Fitting an antibody to the edge of a fungal Sm domain

How does a binder grip a surface that is greasy in one place and crowded with charge right beside it? The target here, a fungal Sm domain-containing protein, offers nonpolar side chains and a stretch of exposed backbone, flanked by lysines, arginines and aspartates. An antibody Fv has to cover the nonpolar part while finding partners for any polar groups it buries.

The target sequence is: MSEFIGSRISLISKSDIRYVGTLVEINSEASTVSLDNVRSFGTEGRKGGKDEYPPSDVVYEQIVFRGSDVKDLRIEEPVKEKAQPAMPQDPAIIGVSL

The starting Fv is: VH: EVQLEQSGAELMKPGASVKISCKATGYDVLFVRMEWIKQRPGHSLEWIGEILGFLDDTYYNEKVKGKVTFTADASSNTAYMQLSSLTSEDSAVYYCARLYLDETYWGQGTTLTVSS VL: DIELTQSPATLSVTPGDSVSLSCRASQSVSDDLHWYQQKSHESPRLLIKYADVRMSGIPSRFSGSGSGTDFTLSINSVETEDFGVYFCQQDYGLPITFGGGTKLDIK

In silico complex, binder last:
Amino acid sequence: MSEFIGSRISLISKSDIRYVGTLVEINSEASTVSLDNVRSFGTEGRKGGKDEYPPSDVVYEQIVFRGSDVKDLRIEEPVKEKAQPAMPQDPAIIGVSL
Amino acid sequence: EVQLEQSGAELMKPGASVKISCKATGYDVLFVRMEWIKQRPGHSLEWIGEILGFLDDTYYNEKVKGKVTFTADASSNTAYMQLSSLTSEDSAVYYCARLYLDETYWGQGTTLTVSS
Amino acid sequence: DIELTQSPATLSVTPGDSVSLSCRASQSVSDDLHWYQQKSHESPRLLIKYADVRMSGIPSRFSGSGSGTDFTLSINSVETEDFGVYFCQQDYGLPITFGGGTKLDIK
């Protein structure tokens, strides 16, 4: 669990709201997850166009989520870990580290 | 593509224990809440409970208190449900399922027969 | 526990008929009511989420309506592949519960 501290987390709540933030604490005894610098992306159509919550530009310093209200989590990967389309096709290149 | 593949049919004697597996493909089993559901022949579906392995967060239907244990194993990407002290009332098809997303996924079911 | 009562228990119809299946909750479940189809020896398939949102790949003859305590699944012009059992399910509260089902049979 501690190997994920500092990761960018995408979290979907039981209200179908997606939150993104930095994982700062996992408390298995209290069954809570704490994220820093959290932004809400709302429900993004998951509710079929009725009772949708819009995304917000507000950044919350910290939100503590009750584990029982979390549907799904995802460890977000940096975009730079994907292949860069502007990388030249040069036969002199024998290795690339990103 | 997401798939949930369950272990095969089980024939057990009363008083034994059994462990039913649910192997996930296409996502990490720890990060998605997994539901377990029972269906006796000719009956509706009965929710047994759920697990979010990332938090070790489990919830058991009160009707199965003390009979059922959920676990999840990251290395095999497999969720497990253990049933103990088996009786004929435990004879059913058991499903694992991923619910609450844009797409739902159900395992194919595991038939458990408890017979003396 | 939130009880879901489905009616009728069985519907016998001819292909081409239109039907409505009822699901009533013992307390409000808001829009957190979902409809499944289960054919013999198969896993359930989600048809409708959140009372009225048809899932991808589900034919347009299926529709859902309702909120709160009273919900309806409608099938316009039943086809032979539609025969089976239909369940409603709520996840508004724990435990998650299912209705007793409505069996759709060929007349």
């Amino acid at each position: 669990m501690s190997e994920f501290i500092g990761s960018r987390i995408s979290l979907i709540s039981k209200s179908d709201i997606r939150y993104v933030g930095t994982l700062v604490e996992i408390n298995s005894e209290a069954s809570t997850v704490s994220l820093d610098n959290v932004r809400s992306f709302g429900t993004e159509g998951r509710k079929g166009g009725k009772d949708e919550y819009p995304p917000s530009d507000v950044v919350y310093e910290q939100i503590v989520f009750r584990g029982s209200d979390v549907k799904d989590l995802r460890i977000e990967e940096p975009v730079k870990e994907k292949a860069q389309p502007a990388m030249p096709q040069d036969p002199a290149i024998i290795g690339v580290s990103l | 593509e997401v798939q949930l593949e369950q272990s095969g049919a089980e024939l057990m004697k009363p008083g034994a224990s059994v462990k039913i597996s649910c192997k996930a493909t296409g996502y990490d089993v720890l990060f998605v809440r997994m539901e377990w559901i029972k269906q006796r022949p000719g009956h509706s579906l009965e929710w047994i409970g759920e697990i979010l392995g990332f938090l070790d967060d489990t919830y058991y239907n009160e009707k199965v208190k003390g009979k059922v244990t959920f676990t999840a194993d990251a290395s095999s990407n497999t969720a497990y449900m253990q049933l103990s002290s088996l009786t004929s009332e435990d004879s059913a098809v058991y499903y694992c399922a991923r619910l609450y997303l844009d797409e739902t996924y159900w395992g194919q079911g595991t038939t458990l027969t408890v017979s003396s | 526990d939130i009880e879901l009562t489905q009616s009728p228990a069985t519907l016998s119809v001819t292909p081409g008929d239109s039907v409505s299946l009822s699901c009533r909750a013992s307390q409000s479940v808001s829009d957190d009511l979902h409809w499944y189809q289960q054919k013999s020896h198969e896993s359930p398939r989600l048809l409708i989420k959140y009372a009225d949102v048809r899932m991808s790949g589900i034919p347009s003859r299926f529709s859902g309506s309702g909120s709160g305590t009273d919900f309806t699944l409608s099938i316009n012009s039943v086809e032979t592949e539609d025969f089976g059992v239909y369940f409603c399910q709520q996840d508004y509260g724990l435990p998650i519960t299912f209705g007793g089902g409505t069996k759709l049979d060929i007349k």

Residues are numbered sequentially along each chain, not by an antibody scheme. Nobody has measured binding here; every structure and outcome is a computed prediction.

At the start, heavy-chain F31, L52, F54 and L55 cover the nonpolar patch around target F4, I26, V33, V70 and L73. Heavy-chain R33 hydrogen bonds to the target's backbone, heavy-chain E50 pairs with target K14, and the light chain meets the loop around target K47. This design is the current lead until a candidate beats it.

The first candidate combines heavy-chain F31L, R33G and F54L, and is predicted to engage the target far less tightly than the current lead. The model finds no reliable way to dock it. Both phenylalanines originally touch target F4 and L73, while the arginine bonds to the backbone of target G67, V70 and K71. With all three trimmed together, the blame cannot be assigned.

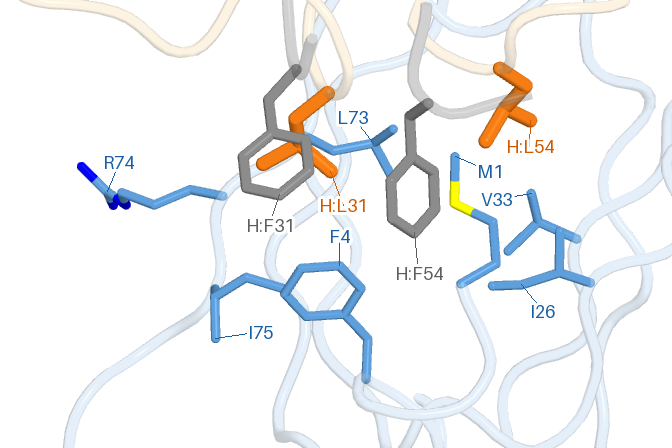
Heavy-chain F54L and F31L, laid onto the earlier pose near target F4, I26, L73 and I75, with old side chains in gray, new ones in orange and target residues in blue. The close-ups each come from a single predicted structure, whose polar contacts are dashed; the text goes by what most predictions agree on, which may be fewer bonds.

For heavy-chain R33M alone, the predicted verdict is unfavorable, again without a dependable pose. Methionine keeps much of arginine's length and removes a positive charge from beside target K14, which might seem helpful. But its side chain cannot donate hydrogen bonds, and those to target G67 and V70 probably matter more than the repulsion.

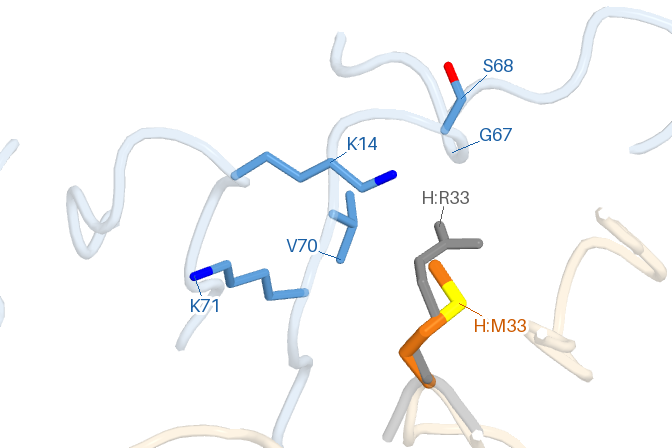
Heavy-chain R33M beside target K14, G67, V70 and K71.

With heavy-chain R33K plus light-chain Y50F and D52S, the antibody is expected to bind less strongly, and its placement is uncertain. Lysine keeps the charge but lacks arginine's broad, flat set of donors. Phenylalanine lacks the hydroxyl of light-chain Y50, a residue that hydrogen bonds to target D16 and K71, and serine replaces an aspartate that only grazes target K50. Any of these could contribute.

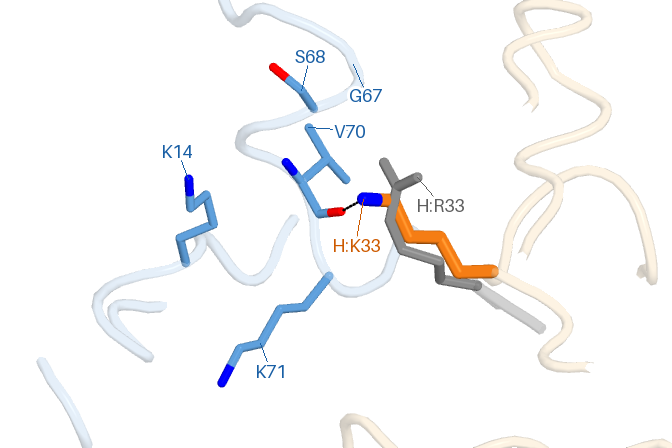
Heavy-chain R33K near target K14, G67, V70 and K71.

Predicted affinity for the heavy-chain R33Y variant drops sharply, and no convincing complex emerges. A rigid ring with one hydroxyl is presumably a poor stand-in for a flexible arm that reaches the backbone of target G67 and V70. Methionine and tyrosine each falling short suggests that arginine's particular shape and bonding count here.

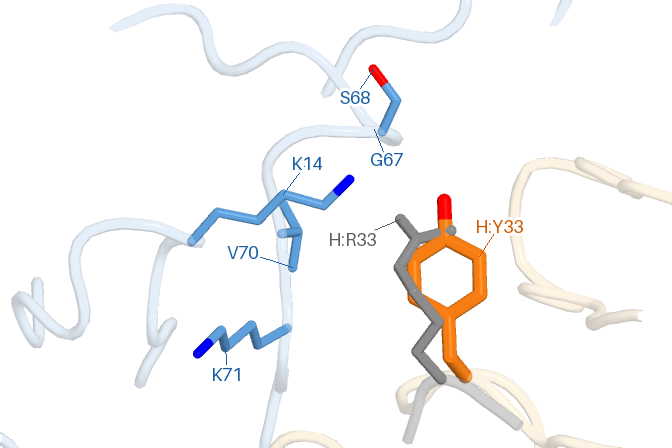
Heavy-chain R33Y with target K14, G67, V70 and K71.

Light-chain Y50W makes the modelled binder less sticky toward the target. Tyrosine rests against target D16 and K47 and hydrogen bonds to D16 and K71. Tryptophan gives up those bonds and lies along target R46, K47 and G48 instead. The larger ring may simply not fit where tyrosine sits.

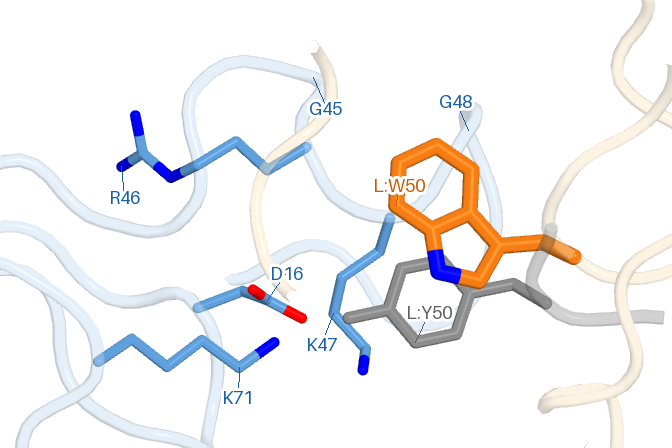
Light-chain Y50W among target D16, R46, K47, G48 and K71.

The binder bearing heavy-chain F31Y is predicted to hold the target less tightly than the current lead. Tyrosine keeps the packing on target F4, L73 and I75 and the backbone hydrogen bond with L73, so the contacts do not explain the loss. One possibility is the cost of placing a hydroxyl in nonpolar surroundings.

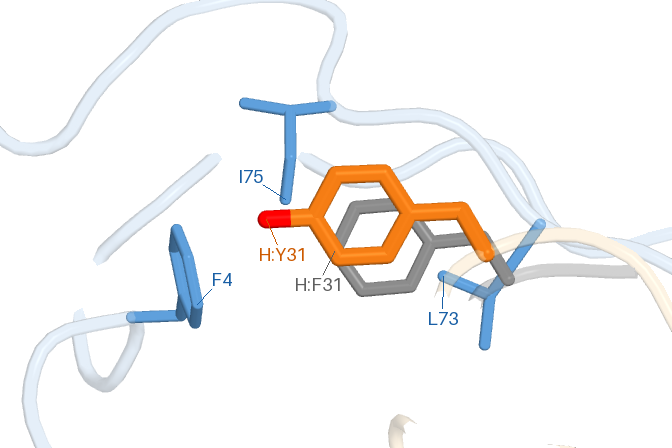
Heavy-chain F31Y against target F4, L73 and I75.

Turning to heavy-chain L101R, the computed verdict is strongly unfavorable. The leucine makes no consistent target contact, yet its replacement leaves the model unable to settle on a pose. A long cation might clash with nearby target R74 or disturb its own loop, CDR-H3, but the contacts offer no answer.

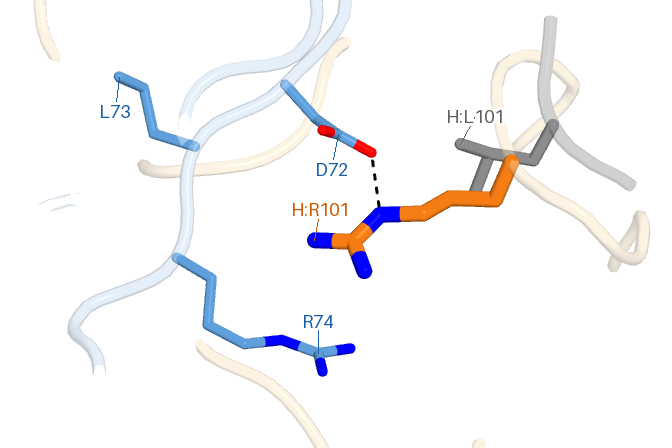
Heavy-chain L101R near target D72, L73 and R74.

If the antibody takes heavy-chain D57N and D102H along with light-chain Y50W, it should bind much less strongly, according to the model, which cannot place it with confidence. Heavy-chain D57 normally hydrogen bonds to target S31, and heavy-chain D102 brushes target R46. The tryptophan is already unfavorable alone, and removing two negative charges opposite a basic surface may add to the damage.

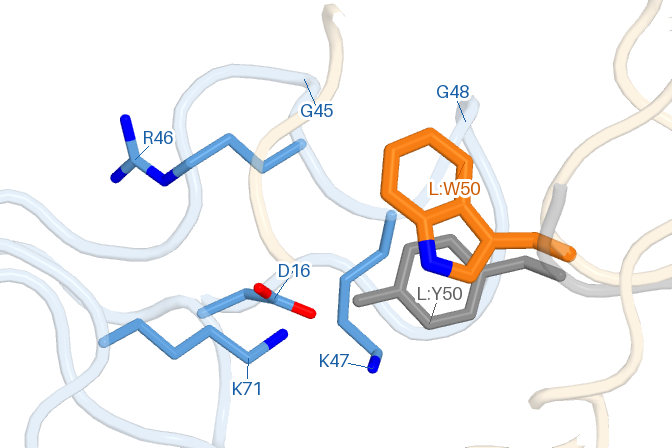
Light-chain Y50W with target D16, R46, K47 and K71.

For the candidate with heavy-chain F31V and Y100E and light-chain D52G, predicted affinity falls steeply, with no trustworthy pose. Valine has much less reach toward target F4, L73 and I75. Glutamate could in principle pair with target K71, but it replaces a ring that already leans on that lysine, and glycine removes an acid near target K50. The separate effects are unknown.

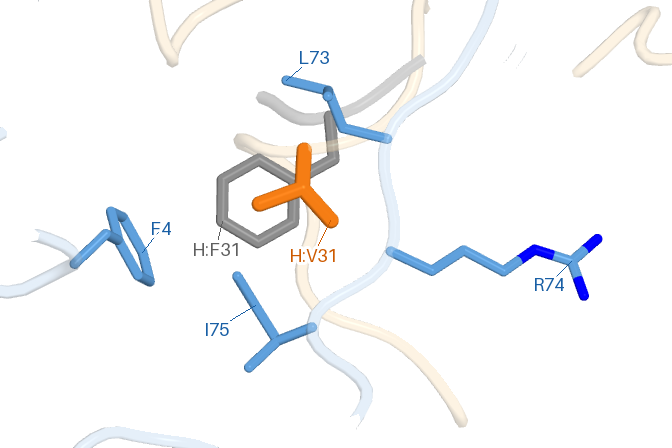
Heavy-chain F31V facing target F4, L73, R74 and I75.

Light-chain V53E leaves the binder less sticky in the prediction. Like valine, glutamate touches target G48, and it adds a hydrogen bond to that residue's backbone, while light-chain D31 gains contact with target K50. The extra contacts do not account for the decline. Perhaps stripping water from the carboxylate costs more than the new bond repays.

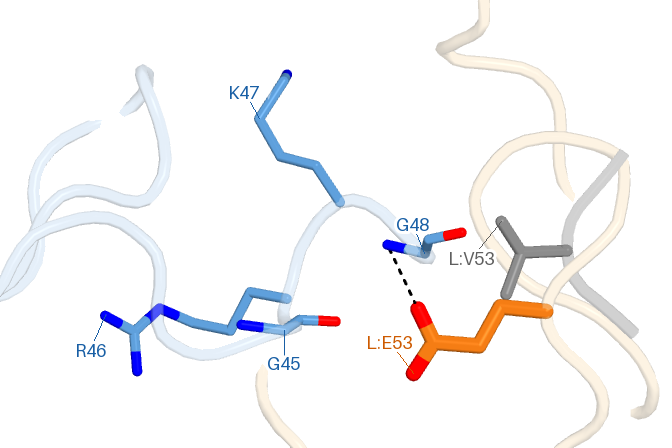
Light-chain V53E beside target R46, K47 and G48.

Carrying heavy-chain T58I, the binder is modelled to engage the target more tightly, and it becomes the current lead. Neither threonine nor isoleucine has a lasting contact with the target. However, nearby heavy-chain L55 now packs against target V70, so the benefit may be indirect, through the way the CDR-H2 loop sits.

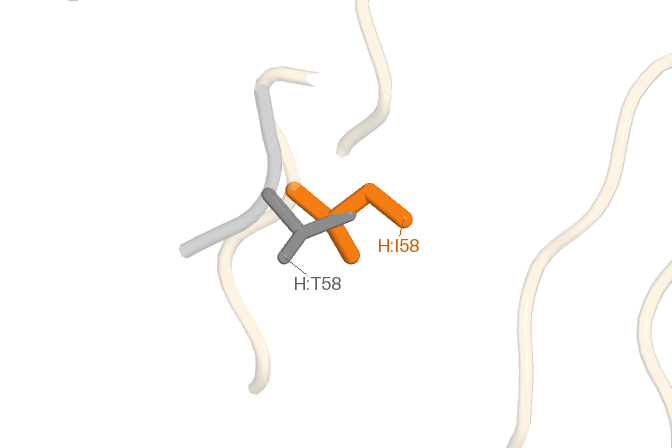
Heavy-chain T58I, with no target residue close enough to be drawn.

For heavy-chain L52Y on this new background, the predicted verdict is heavily unfavorable. Leucine touches both target V70 and L73, whereas tyrosine keeps only V70. The backbone bond between heavy-chain R33 and target K71 also goes, as does the salt bridge from heavy-chain E50 to target K14. The ring seems too bulky for this spot and probably nudges its neighbors away.

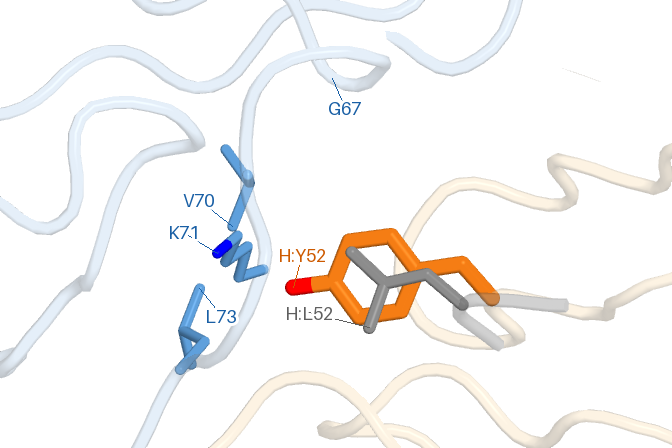
Heavy-chain L52Y near target V70, K71 and L73.

Given heavy-chain L55I, the antibody is expected to bind about as strongly as before, so the current lead stays. Isoleucine keeps target V33 and G67 and trades V70 for I26, while heavy-chain Y100 picks up target K14. This part of the patch appears to accept either shape of aliphatic side chain.

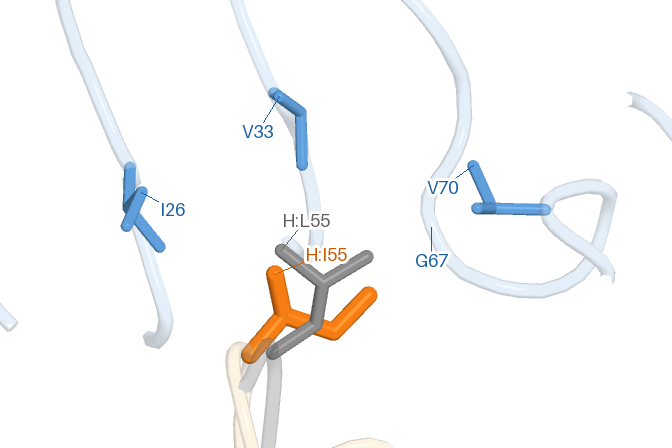
Heavy-chain L55I among target I26, V33, G67 and V70.

Predicted affinity for the heavy-chain L52I variant goes down a long way. Isoleucine loses leucine's hold on target V70 and L73, and the pose shifts. Heavy-chain F31 gains target M1, but the backbone bonds to target L73 and K71 and the salt bridge to K14 disappear. Leucine and isoleucine are isomers, so the likely issue is shape: branching nearer the backbone puts the bulk in a different place.

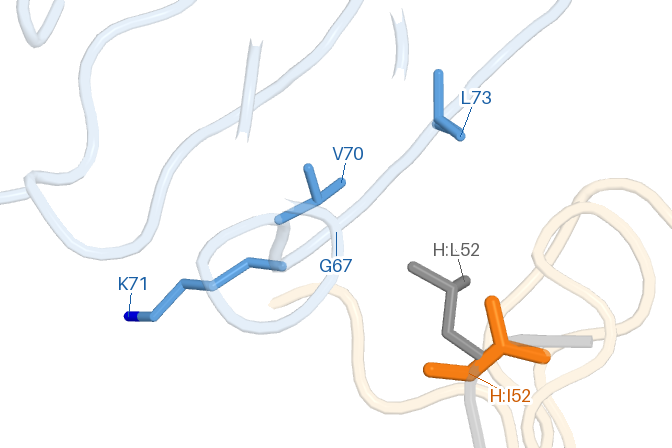
Heavy-chain L52I near target V70, K71 and L73.

Heavy-chain F54L, this time alone, renders the modelled binder stickier and is carried forward. Phenylalanine spreads over target M1, F4, L23, I26 and L73, while leucine touches just F4 and I26. Elsewhere, heavy-chain F31 reaches target R74, heavy-chain Y100 reaches target D72, and heavy-chain D102 forms a salt bridge with target R46. The smaller side chain may let the antibody seat differently.

The gain comes despite losing the salt bridge to target K14 and the backbone bond to target K71. Those same losses therefore probably do not, by themselves, explain the results at heavy-chain position 52.

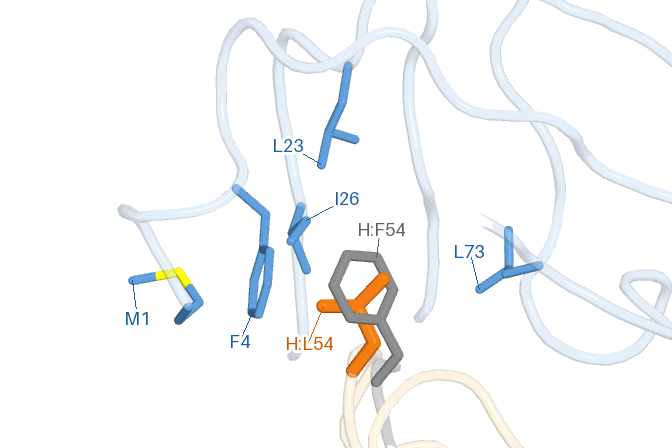
Heavy-chain F54L against target M1, F4, L23, I26 and L73.

With heavy-chain F31L added, the binder is predicted to engage the target about as tightly as the current lead, which is retained. Leucine keeps target F4, L73 and I75 but lets go of I9 and R74, and heavy-chain L52 slips off target L73. An aromatic ring seems optional here. Since both leucines from the first candidate are now tolerated, suspicion there falls on heavy-chain R33G, although the background differs.

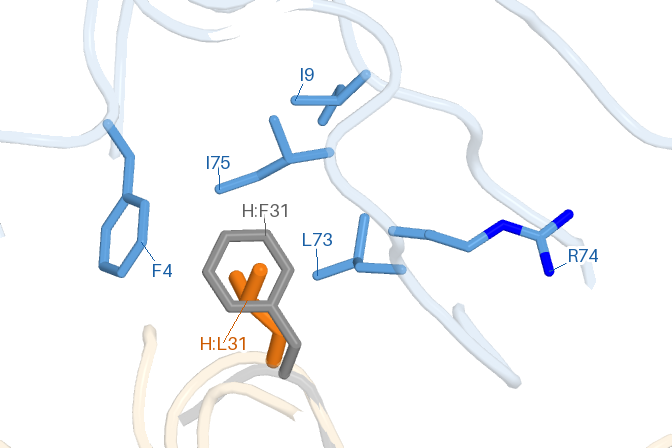
Heavy-chain F31L with target F4, I9, L73, R74 and I75.

Taking heavy-chain D56P and D102S together with light-chain Y50L, the computed verdict is favorable, and all three pass into the current lead. Proline, like the aspartate before it, only skims target S28, though it may stiffen CDR-H2. Serine surrenders the salt bridge to target R46. Leucine keeps tyrosine's contact with target K47 but drops the hydrogen bonds to D16 and K71, so those are evidently dispensable in this combination.

Meanwhile, heavy-chain E50 regains target K14, and heavy-chain R33 returns to that lysine's vicinity and forms a backbone hydrogen bond with target D72. Heavy-chain Y100 leaves target I12 and D72, and heavy-chain E103 loses its salt bridge to target R74. The interface rearranges, and no one substitution can claim the credit.

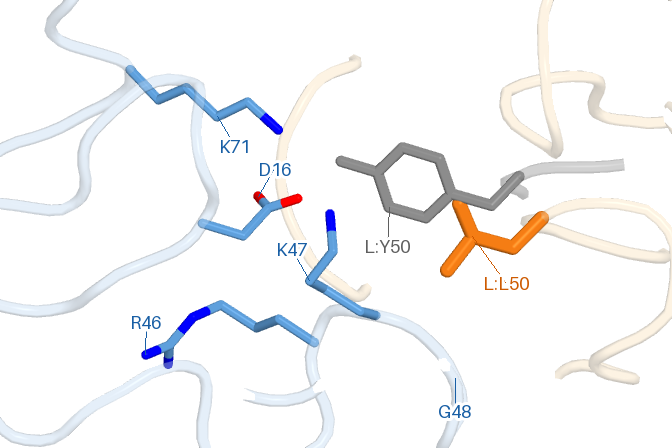
Light-chain Y50L near target D16, K47 and K71.

If this lead receives heavy-chain F31Y, it is expected to bind far less strongly. Tyrosine retains target F4, L73 and I75 and the backbone bond with L73, but loses R74. Heavy-chain R33 and R98 both lose their links to target D72, and heavy-chain L52 leaves target L73. As in the earlier background, the added hydroxyl appears hard to accommodate.

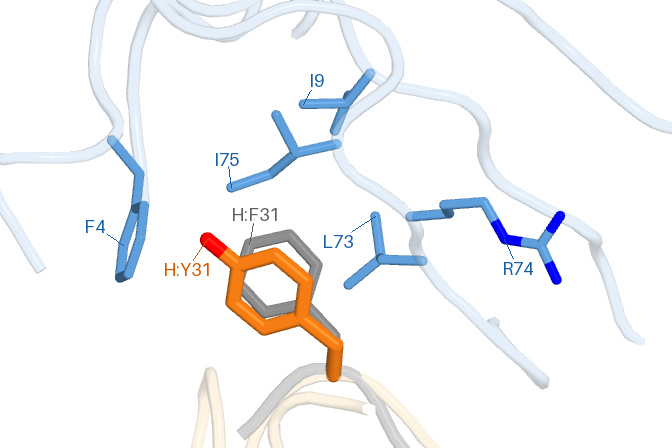
Heavy-chain F31Y beside target F4, L73, R74 and I75.

The best design overall carries heavy-chain F54L, D56P, T58I and D102S with light-chain Y50L. It is predicted to bind far better than the starting antibody, and the model is confident of its interface.

Its sequence is: VH: EVQLEQSGAELMKPGASVKISCKATGYDVLFVRMEWIKQRPGHSLEWIGEILGLLPDIYYNEKVKGKVTFTADASSNTAYMQLSSLTSEDSAVYYCARLYLSETYWGQGTTLTVSS VL: DIELTQSPATLSVTPGDSVSLSCRASQSVSDDLHWYQQKSHESPRLLIKLADVRMSGIPSRFSGSGSGTDFTLSINSVETEDFGVYFCQQDYGLPITFGGGTKLDIK

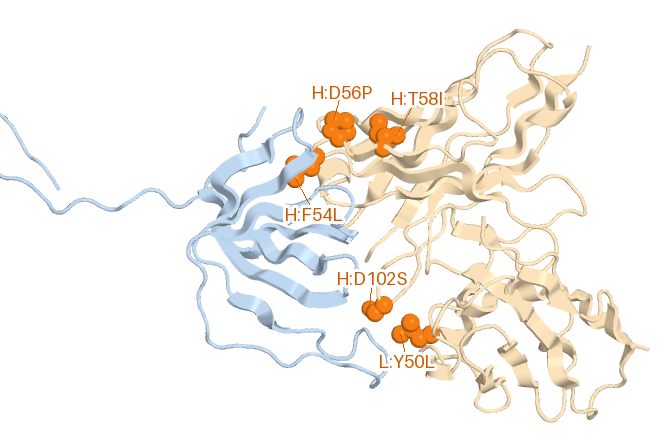
The final complex, with the target in pale blue, the binder in pale orange and the side chains changed from the start as orange spheres.

The predictions favor a nonpolar core of carefully chosen shapes. Heavy-chain position 31 suits phenylalanine or leucine against target F4, L73 and I75. Heavy-chain 52 wants leucine on target V70 and L73, heavy-chain 54 does better with leucine than phenylalanine beside target F4 and I26, and heavy-chain 55 accepts leucine or isoleucine at target V33. Isoleucine at heavy-chain 58 helps without touching the target.

Next to that core, the models favor arginine at heavy-chain 33, bonding to the backbone of target G67 and V70. The final pose also pairs heavy-chain E50 with target K14, heavy-chain R98 with target D72, and light-chain D31 and D52 with target K50, while heavy-chain Y100 rests on target K71 and light-chain L50 on target K47. None of these is tested in isolation.

The changes to avoid, as far as the predictions go, are replacing heavy-chain R33, tyrosine at heavy-chain 31, tyrosine or isoleucine at heavy-chain 52, arginine at heavy-chain 101, tryptophan at light-chain 50 and glutamate at light-chain 53. On this surface, a side chain that fits tends to be favored over one that is merely larger or adds a hydrogen bond.